# Designing a minibinder for a PTS EIIA domain

The target is a PTS EIIA type-2 domain-containing protein from Pseudomonadota.

Target sequence: MLLSEFLSPDRVLAGVKASGKKQILQFLTELAAEHTQLDAHDLMDTLLAREKLGSTGVGHGVAIPHGKNEALQELIGFFVLLERPVPFDAIDQEPVDLIFLLLAPTTAGAQHLKALATISRLMRDESVVKRIRNATQADAIYALLTDPDITS

Starting binder: SSLSPEERRRLYREIRREQRRFKREVKRIYRKYGAPVPEELLEVPVPFPELLKDLELPGMPEEIFRELKRELEKASERTMRVQERLWAALN

Co-folded model of the target and the binder:
């Protein structure tokens, strides 16, 4: 599975300012609502319900907030590089600057899991993560995230 | 909040131990049946209750599915109280 299957250049953002976990989640829901016409409040409820089961801050400055919605027809991803790392209650208790939001149809099943695994594997690659943080521009970040030569 | 930084670190370590334990069980179960481990199960950043909902991958043998499901149910039970304590302390 390639990230280009659910990520597009207009859904990659860099230099985003935030002060904490709730502000980030609210920003993500508003961003997703703009692209999907879904209700931002319903998306926030979904993301908070997911966080309650355990933080989506997976370590090493990465968070992968995710959830399902009945109105979606396909997977949709958003990538955000924050200007500065912020607290996110991550499993390693380090602040987060790399955020990958994944929204899925309630019917996605195994595709939802495969997408999350693909995102997680890429975000654990220290060389890729370093290149993303150094790129600082959204179009360069999109190219790194979707480069087939980097995908492994 | 109601937990000290040291108590929070201890709870996070318990969650990470259970995540590592589950990865070992995935490898053990697939090895037992002579099947290659799907990397999706080793790379998944979802809590155990959510993984249960999506566990059945295309082509997964029924015997492996049943054993994985049982291990996920155990892992979910072991971590549920820890996650509830963390959530309450942070919110």
């Amino acid at each position: 599975m390639l990230l280009s299957e659910f990520l597009s250049p207009d859904r990659v953002l860099a230099g985003v300012k935030a002060s904490g976990k709730k502000q980030i989640l609210q920003f993500l829901t508003e961003l997703a609502a703009e692209h999907t016409q879904l209700d931002a409040h319903d998306l926030m409820d979904t993301l908070l319900a997911r966080e309650k089961l355990g933080s989506t801050g997976v370590g090493h400055g990465v968070a992968i907030p995710h959830g399902k919605n009945e109105a979606l027809q396909e997977l949709i991803g958003f990538f955000v590089l924050l200007e500065r790392p912020v607290p996110f209650d991550a499993i390693d208790q380090e602040p987060v600057d790399l955020i990958f939001l994944l929204l899925a149809p309630t019917t996605a099943g195994a595709q939802h899991l495969k997408a999350l695994a693909t995102i997680s594997r890429l975000m654990r690659d220290e060389s890729v993560v370093k290149r993303i943080r150094n790129a600082t521009q959204a179009d360069a970040i999109y190219a790194l995230l979707t480069d087939p030569d980097i995908t492994s | 909040s109601s937990l000290s930084p040291e108590e929070r670190r201890r709870l996070y370590r318990e969650i990470r131990r259970e995540q590592r334990r589950f990865k070992r069980e995935v490898k053990r179960i697939y090895r037992k049946y002579g099947a290659p481990v799907p990397e999706e199960l080793l790379e998944v950043p979802v809590p155990f209750p959510e993984l249960l909902k999506d566990l059945e991958l295309p082509g997964m043998p029924e015997e492996i599915f049943r054993e994985l499901k049982r291990e996920l149910e155990k892992a979910s039970e072991r971590t549920m109280r820890v996650q509830e304590r963390l959530w309450a302390a942070l919110n």

Every structure and binding outcome here is a computed prediction, not a laboratory measurement.

## Round 1

Problem: The binder's Trp87, in helix 4, rests against target Glu51 and Lys52. Would changing tryptophan 87 to glutamine make binding weaker or stronger?

Solution: Weaker, the prediction says, so the starting design remains the running best. Gln87 finds no lasting partner, and the binder shifts. The broad ring probably covers the carbon stems of those charged side chains better than glutamine can.

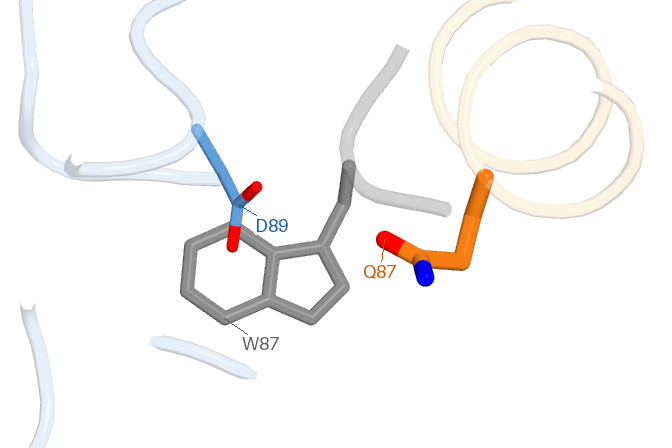
Tryptophan 87 to glutamine with target Asp89, the old binder overlaid on the new pose; the old side chain is gray, the new orange and target residues blue. Here and below, any dashes link polar atoms that lie close in one sampled model; the discussion ignores those that don't recur across predictions.

## Round 2

Problem: We change proline 36 to glutamate, glutamate 40 to aspartate and valine 44 to alanine. Binder Pro36 has no steady contact, Glu40 touches target Lys114 and Ala117, and Val44 touches target Leu113 and Ala117. If our budget covers only improvements, does this qualify?

Solution: It qualifies; predicted binding goes up, and all three replacements carry forward. Glu36 stays free, Asp40 meets target Leu113 and Ala117 and forms a salt bridge with Arg121, and Ala44 meets target Leu116 and Ala117. Shorter side chains may fit this target helix better, though no single replacement can take the credit.

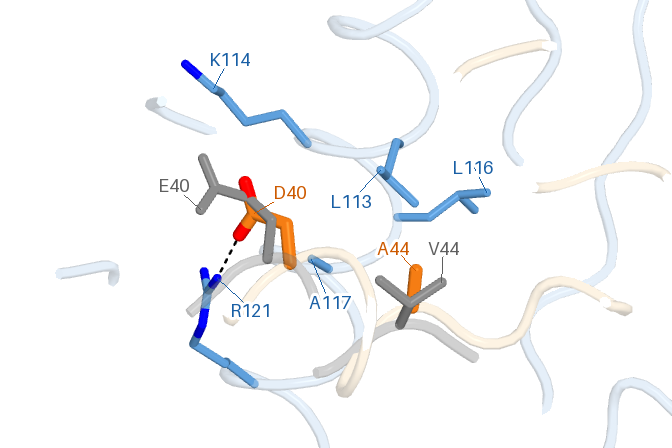
Glutamate 40 to aspartate and valine 44 to alanine, with target Leu113, Leu116, Ala117 and Arg121.

## Round 3

Problem: Binder Met80, in helix 4, leans on target Leu53. Is methionine 80 to glutamate worth synthesizing for tighter binding?

Solution: Yes, it is predicted to bind better and becomes the running best. Glu80 has no steady contact itself. Elsewhere, binder Ala44 picks up target Leu113 while some hydrogen bonds disappear, so the contacts do not clearly explain the gain.

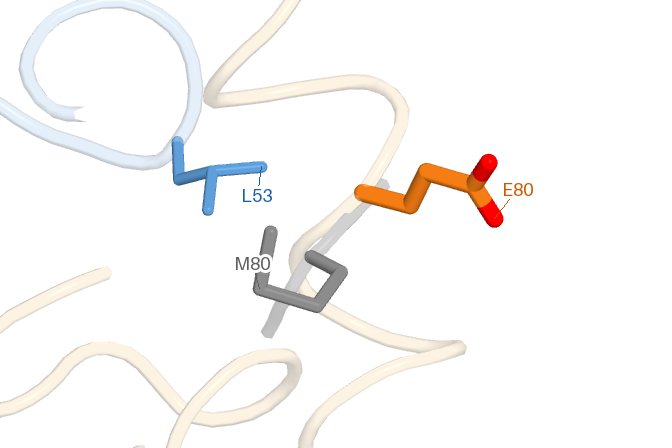
Methionine 80 to glutamate, with target Leu53.

## Round 4

Problem: The binder's loop residue Pro47 lies against target Arg50 and Leu53. Does proline 47 to methionine make the binder less sticky?

Solution: Yes, far less sticky in the prediction, so proline stays. Met47 reaches target Val58 and Ser120, and its backbone hydrogen-bonds to Arg50, but binder Asp40 and Glu43 lose packing against target Ala117. Proline's rigidity may hold the neighbouring stretch in place.

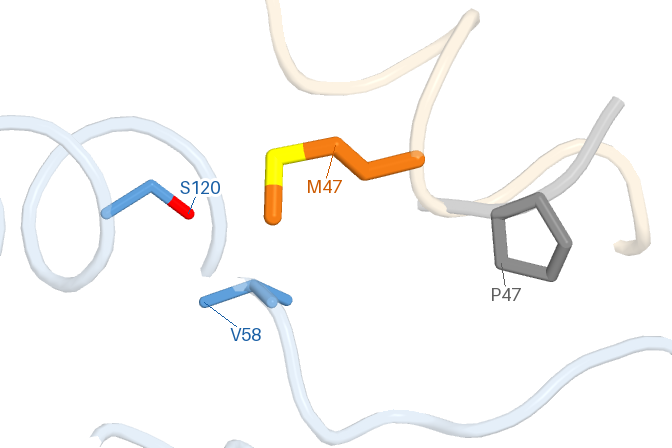
Proline 47 to methionine, overlaid, with target Val58 and Ser120.

## Round 5

Problem: We change aspartate 40 to isoleucine, alanine 44 to phenylalanine and proline 45 to glutamine. Binder Asp40 pairs with target Arg121, Ala44 touches target Leu113 and Ala117, and Pro45 nestles among target Val58, Ile64 and Leu116. Does this reduce binding?

Solution: Yes, predicted binding falls sharply, and nothing is kept. Ile40 touches target Leu113 and Lys114 without the salt bridge, Phe44 has no stable partner, and Gln45 hydrogen-bonds to target Ser120. Added bulk and misplaced polarity may both contribute.

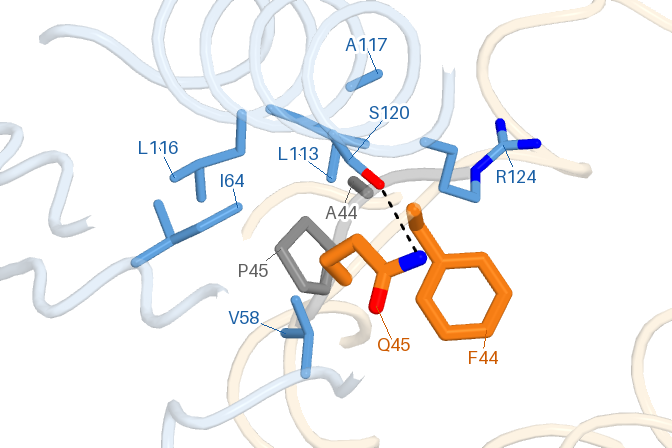
Proline 45 to glutamine and alanine 44 to phenylalanine, with target Val58, Ile64, Leu116 and Ser120.

## Round 6

Problem: Binder Gln83, in helix 4, sits against target Leu53. Is there any binding benefit from glutamine 83 to methionine?

Solution: None; it is a large predicted liability, and glutamine stays. Met83 only grazes target Lys52, Leu53 and Gly54, and binder Glu50 loses its salt bridge to target Arg50. A greasier side chain apparently need not fit better beside a leucine.

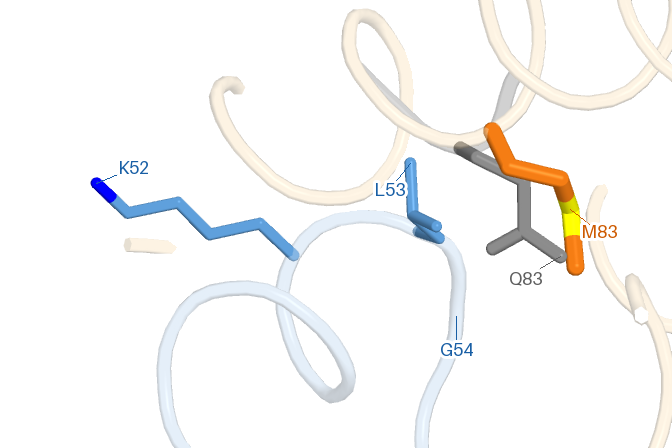
Glutamine 83 to methionine, with target Lys52, Leu53 and Gly54.

## Round 7

Problem: Binder Trp87 now covers target Leu48, Glu51 and Lys52. Would tryptophan 87 to tyrosine bind more weakly than the running best, or more strongly?

Solution: Far more weakly, as modelled, so tryptophan stays. Tyr87 keeps target Glu51 and Lys52 but loses Leu48, suggesting that an aromatic ring alone is not enough.

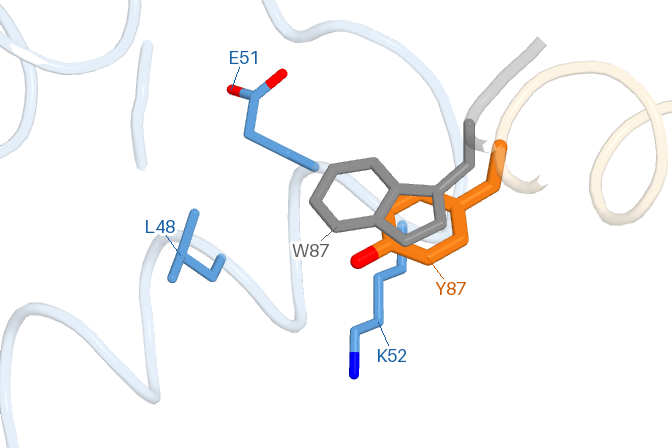
Tryptophan 87 to tyrosine, with target Leu48, Glu51 and Lys52.

## Round 8

Problem: We change proline 45 to valine, proline 49 to leucine and leucine 57 to alanine. Binder Pro45 occupies the hydrophobic patch around target Val58, Pro49 brushes target Leu53, and Leu57 touches target Leu113. Does this earn a place in a budget reserved for improvements?

Solution: It doesn't; predicted binding drops steeply, and the running best stands. The variant cannot be placed reliably on the target, so contacts offer no explanation.

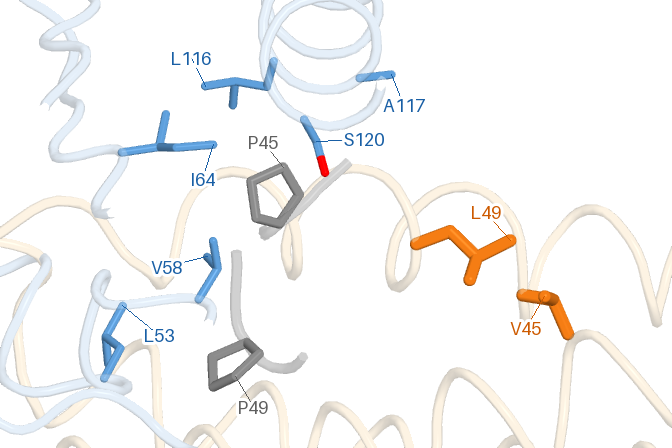
Proline 45 to valine and proline 49 to leucine, laid onto the earlier pose, with target Leu53, Val58, Ile64 and Leu116.

## Round 9

Problem: We change arginine 8 to methionine, alanine 44 to methionine and tryptophan 87 to valine. Binder Arg8 skims target Gln93, Ala44 meets target Leu113 and Ala117, and Trp87 covers target Leu48, Glu51 and Lys52. Is this worth making for tighter binding?

Solution: No, it is expected to bind far worse and is set aside. No trustworthy arrangement of the complex emerges, and the three effects cannot be separated.

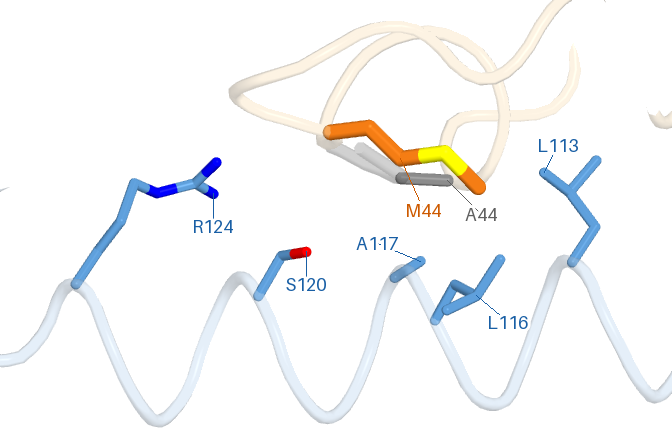
Alanine 44 to methionine, with target Leu113, Leu116 and Ala117.

## Round 10

Problem: Binder Glu43, in helix 2, touches target Ala117 and forms salt bridges with Arg121 and Arg124. Does glutamate 43 to tryptophan make the binder less sticky?

Solution: No, it is predicted to be stickier and becomes the running best. Trp43 lies against target Ala117, Arg121 and Arg124, keeping a backbone hydrogen bond to Ser120. A broad aromatic face suits arginine and may offer more than salt bridges that compete with water.

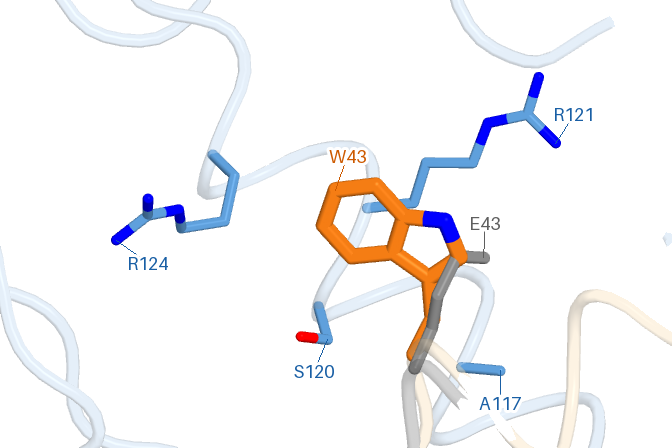
Glutamate 43 to tryptophan, with target Ala117, Ser120, Arg121 and Arg124.

## Round 11

Problem: We change proline 45 to leucine, leucine 51 to glutamine and aspartate 54 to asparagine. Binder Pro45 touches target Leu116 and Ser120; in helix 3, Leu51 meets target Leu113 and Asp54 pairs with target Lys68. Does binding decline?

Solution: Yes, greatly in the prediction, so none is kept. The binder moves, with Leu45 on target Leu113, Gln51 on target Leu116, and Asn54 hydrogen-bonding to target Lys68. Lost rigidity, hydrophobicity and charge could each matter.

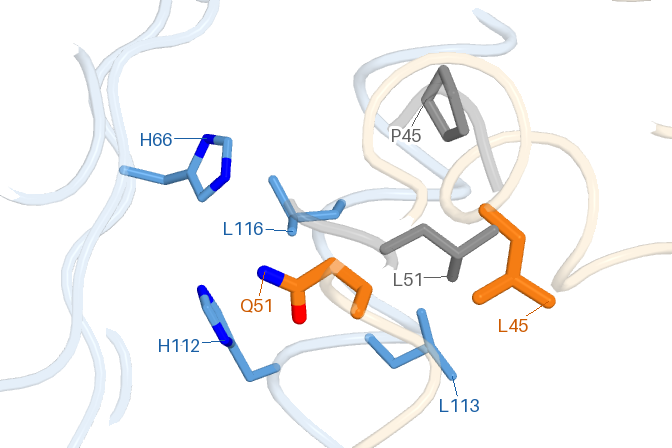
Proline 45 to leucine and leucine 51 to glutamine, overlaid, with target His66, His112, Leu113 and Leu116.

## Round 12

Problem: Binder Tyr12, in helix 1, hydrogen-bonds to target Asp89 and rests on Ile91 and Gln93. Is anything gained from tyrosine 12 to arginine?

Solution: Nothing; computed binding is far worse, and tyrosine stays. Arg12 forms a salt bridge with target Asp89, but the binder shifts and its Arg8 loses that same partner. Charge pairing seems a poor substitute for the ring's fit along this target loop.

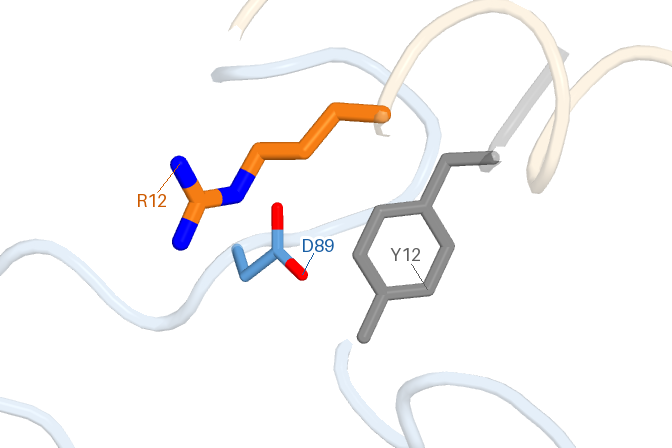
Tyrosine 12 to arginine, overlaid, with target Asp89.

## Round 13

Problem: We change arginine 16 to isoleucine, proline 45 to tryptophan and tryptophan 87 to methionine. Binder Arg16 hydrogen-bonds to the backbone of target Ile91, Pro45 touches target Leu116 and Ser120, and Trp87 covers target Glu51 and Lys52. Is binding weaker or stronger?

Solution: Much weaker, by prediction, and the running best stands. The binder repositions, and Ile16, Trp45 and Met87 merely brush target Arg124, Leu113 and Gln93, respectively. Several anchors are probably disturbed at once.

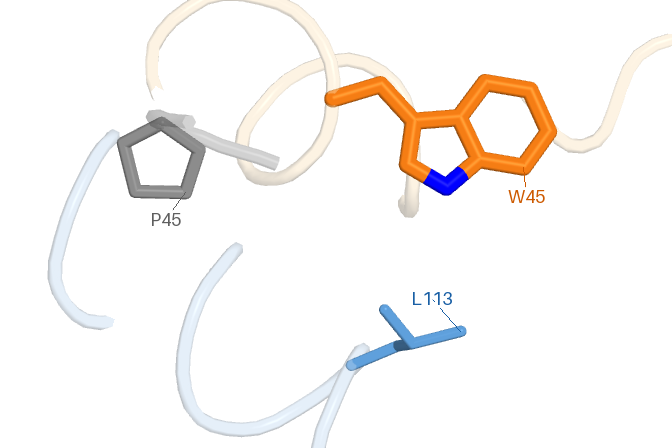
Proline 45 to tryptophan, overlaid, with target Leu113.

## Round 14

Problem: Binder Arg8, in helix 1, now forms a salt bridge with target Asp89. If we fund only improvements, does arginine 8 to tyrosine qualify?

Solution: It doesn't; modelled binding falls a long way, so arginine stays. Tyr8 hardly reaches target Gln93, and binder Tyr12 loses contacts with target Asp89. The charge pair may steady this end of the helix.

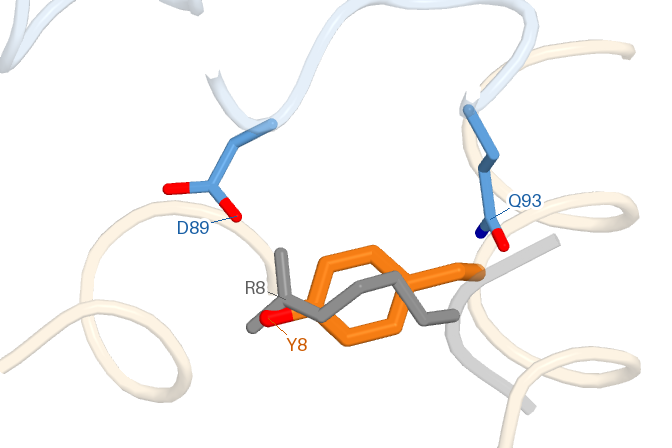
Arginine 8 to tyrosine, with target Asp89 and Gln93.

## Round 15

Problem: We change aspartate 40 to leucine, glutamine 83 to asparagine and tryptophan 87 to threonine. Binder Asp40 touches target Lys114 and Ala117, Gln83 meets target Leu53, and Trp87 covers target Glu51 and Lys52. Is this worth synthesizing?

Solution: No, it is predicted to bind worse and is dropped. Leu40 meets target Leu113 and Lys114, Asn83 retains target Leu53, and Thr87 hydrogen-bonds to the backbone of target Lys52. These contacts may only partly offset lost packing at binder positions 44 and 87.

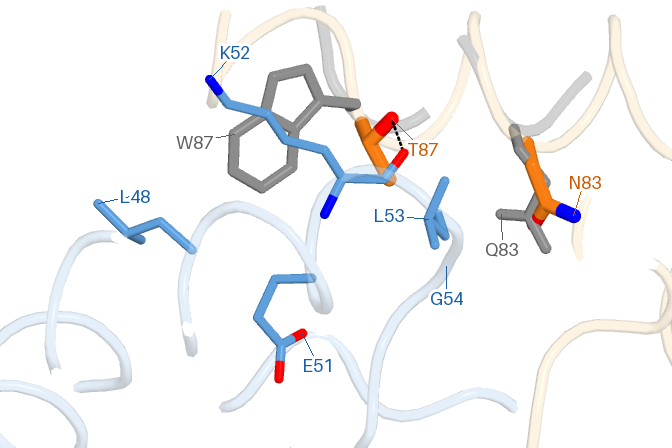
Tryptophan 87 to threonine and glutamine 83 to asparagine, with target Glu51, Lys52 and Leu53.

## Round 16

Problem: We change arginine 9 to threonine, tyrosine 12 to glutamate and proline 47 to tryptophan. Binder Arg9 touches target Gln93, Tyr12 engages target Asp89, Ile91 and Gln93, and Pro47 meets target Arg50 and Leu53. Is the binder less sticky?

Solution: Yes, far less by prediction, and nothing carries forward. Its placement is too uncertain to read contacts from, although repulsion between binder Glu12 and target Asp89 is one possibility.

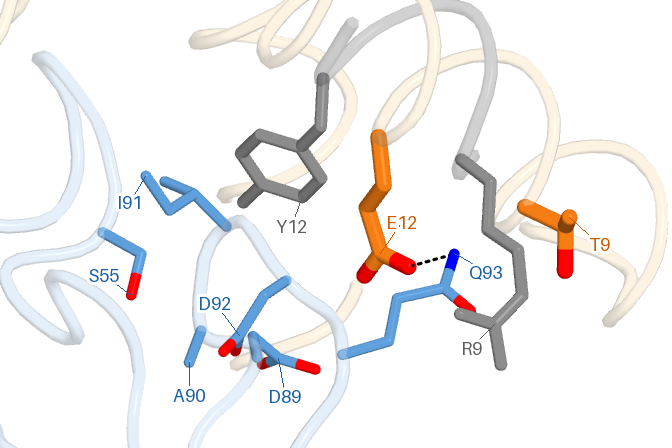
Tyrosine 12 to glutamate and arginine 9 to threonine, with target Asp89, Ile91 and Gln93.

## Round 17

Problem: We change tryptophan 43 to glutamate, proline 45 to leucine and glutamate 84 to arginine. Binder Trp43 covers target Ala117, Arg121 and Arg124, Pro45 touches target Leu116 and Ser120, and Glu84 has no steady partner. Does this reduce binding?

Solution: Yes, the predicted loss is large, and the running best stands. The binder shifts, its Glu43 pairs with target Arg124, and neither Leu45 nor Arg84 holds a contact. Undoing round 10 probably hurts, and losing the proline may add to it.

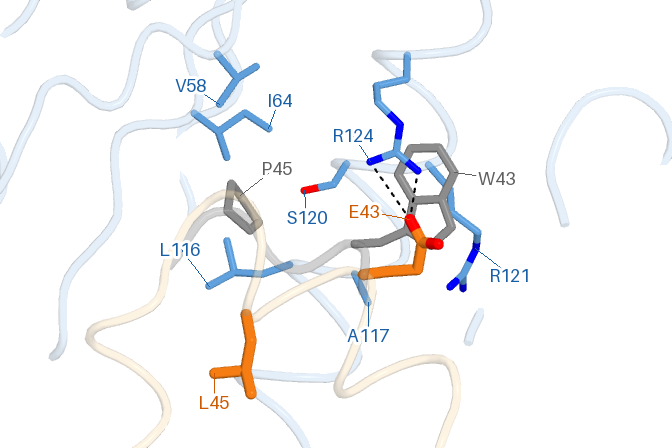
Tryptophan 43 to glutamate and proline 45 to leucine, with target Leu116, Ser120, Arg121 and Arg124.

## What this target wants

The overall best comes from round 10 and carries Glu36, Asp40, Trp43, Ala44 and Glu80. It is predicted to bind far better than the start, with a confidently modelled interface.

Final binder: SSLSPEERRRLYREIRREQRRFKREVKRIYRKYGAEVPEDLLWAPVPFPELLKDLELPGMPEEIFRELKRELEKASERTERVQERLWAALN

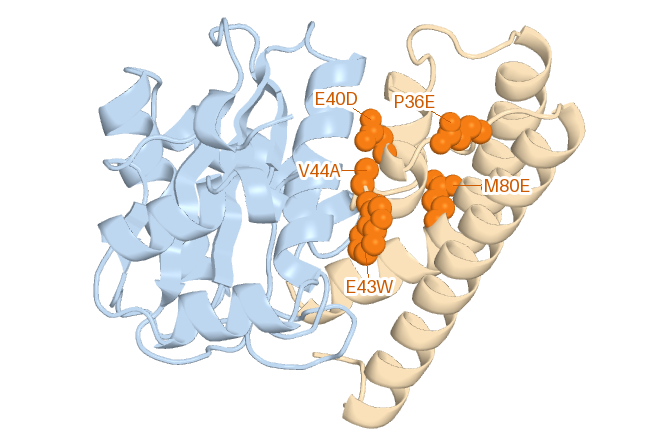
The final complex, with the target pale blue, the binder pale orange and side chains that differ from the start as orange spheres.

Against the target loop around Asp89, the predictions favor a positive charge at binder position 8 and a hydrogen-bonding aromatic at 12. Along the target helix from Leu113 to Arg124, they favor tryptophan at binder position 43 and, tested only in combination, short side chains at 40 and 44. Around target Arg50 to Leu53, they favor the binder's rigid Pro47, polar Gln83 and broad Trp87, with glutamate preferred to methionine at 80.

The predictions argue against shrinking binder Trp87, trading Tyr12 for a charge or disturbing the loop prolines. Every variant lacking Pro45 is predicted to bind far worse, although that position is never changed alone.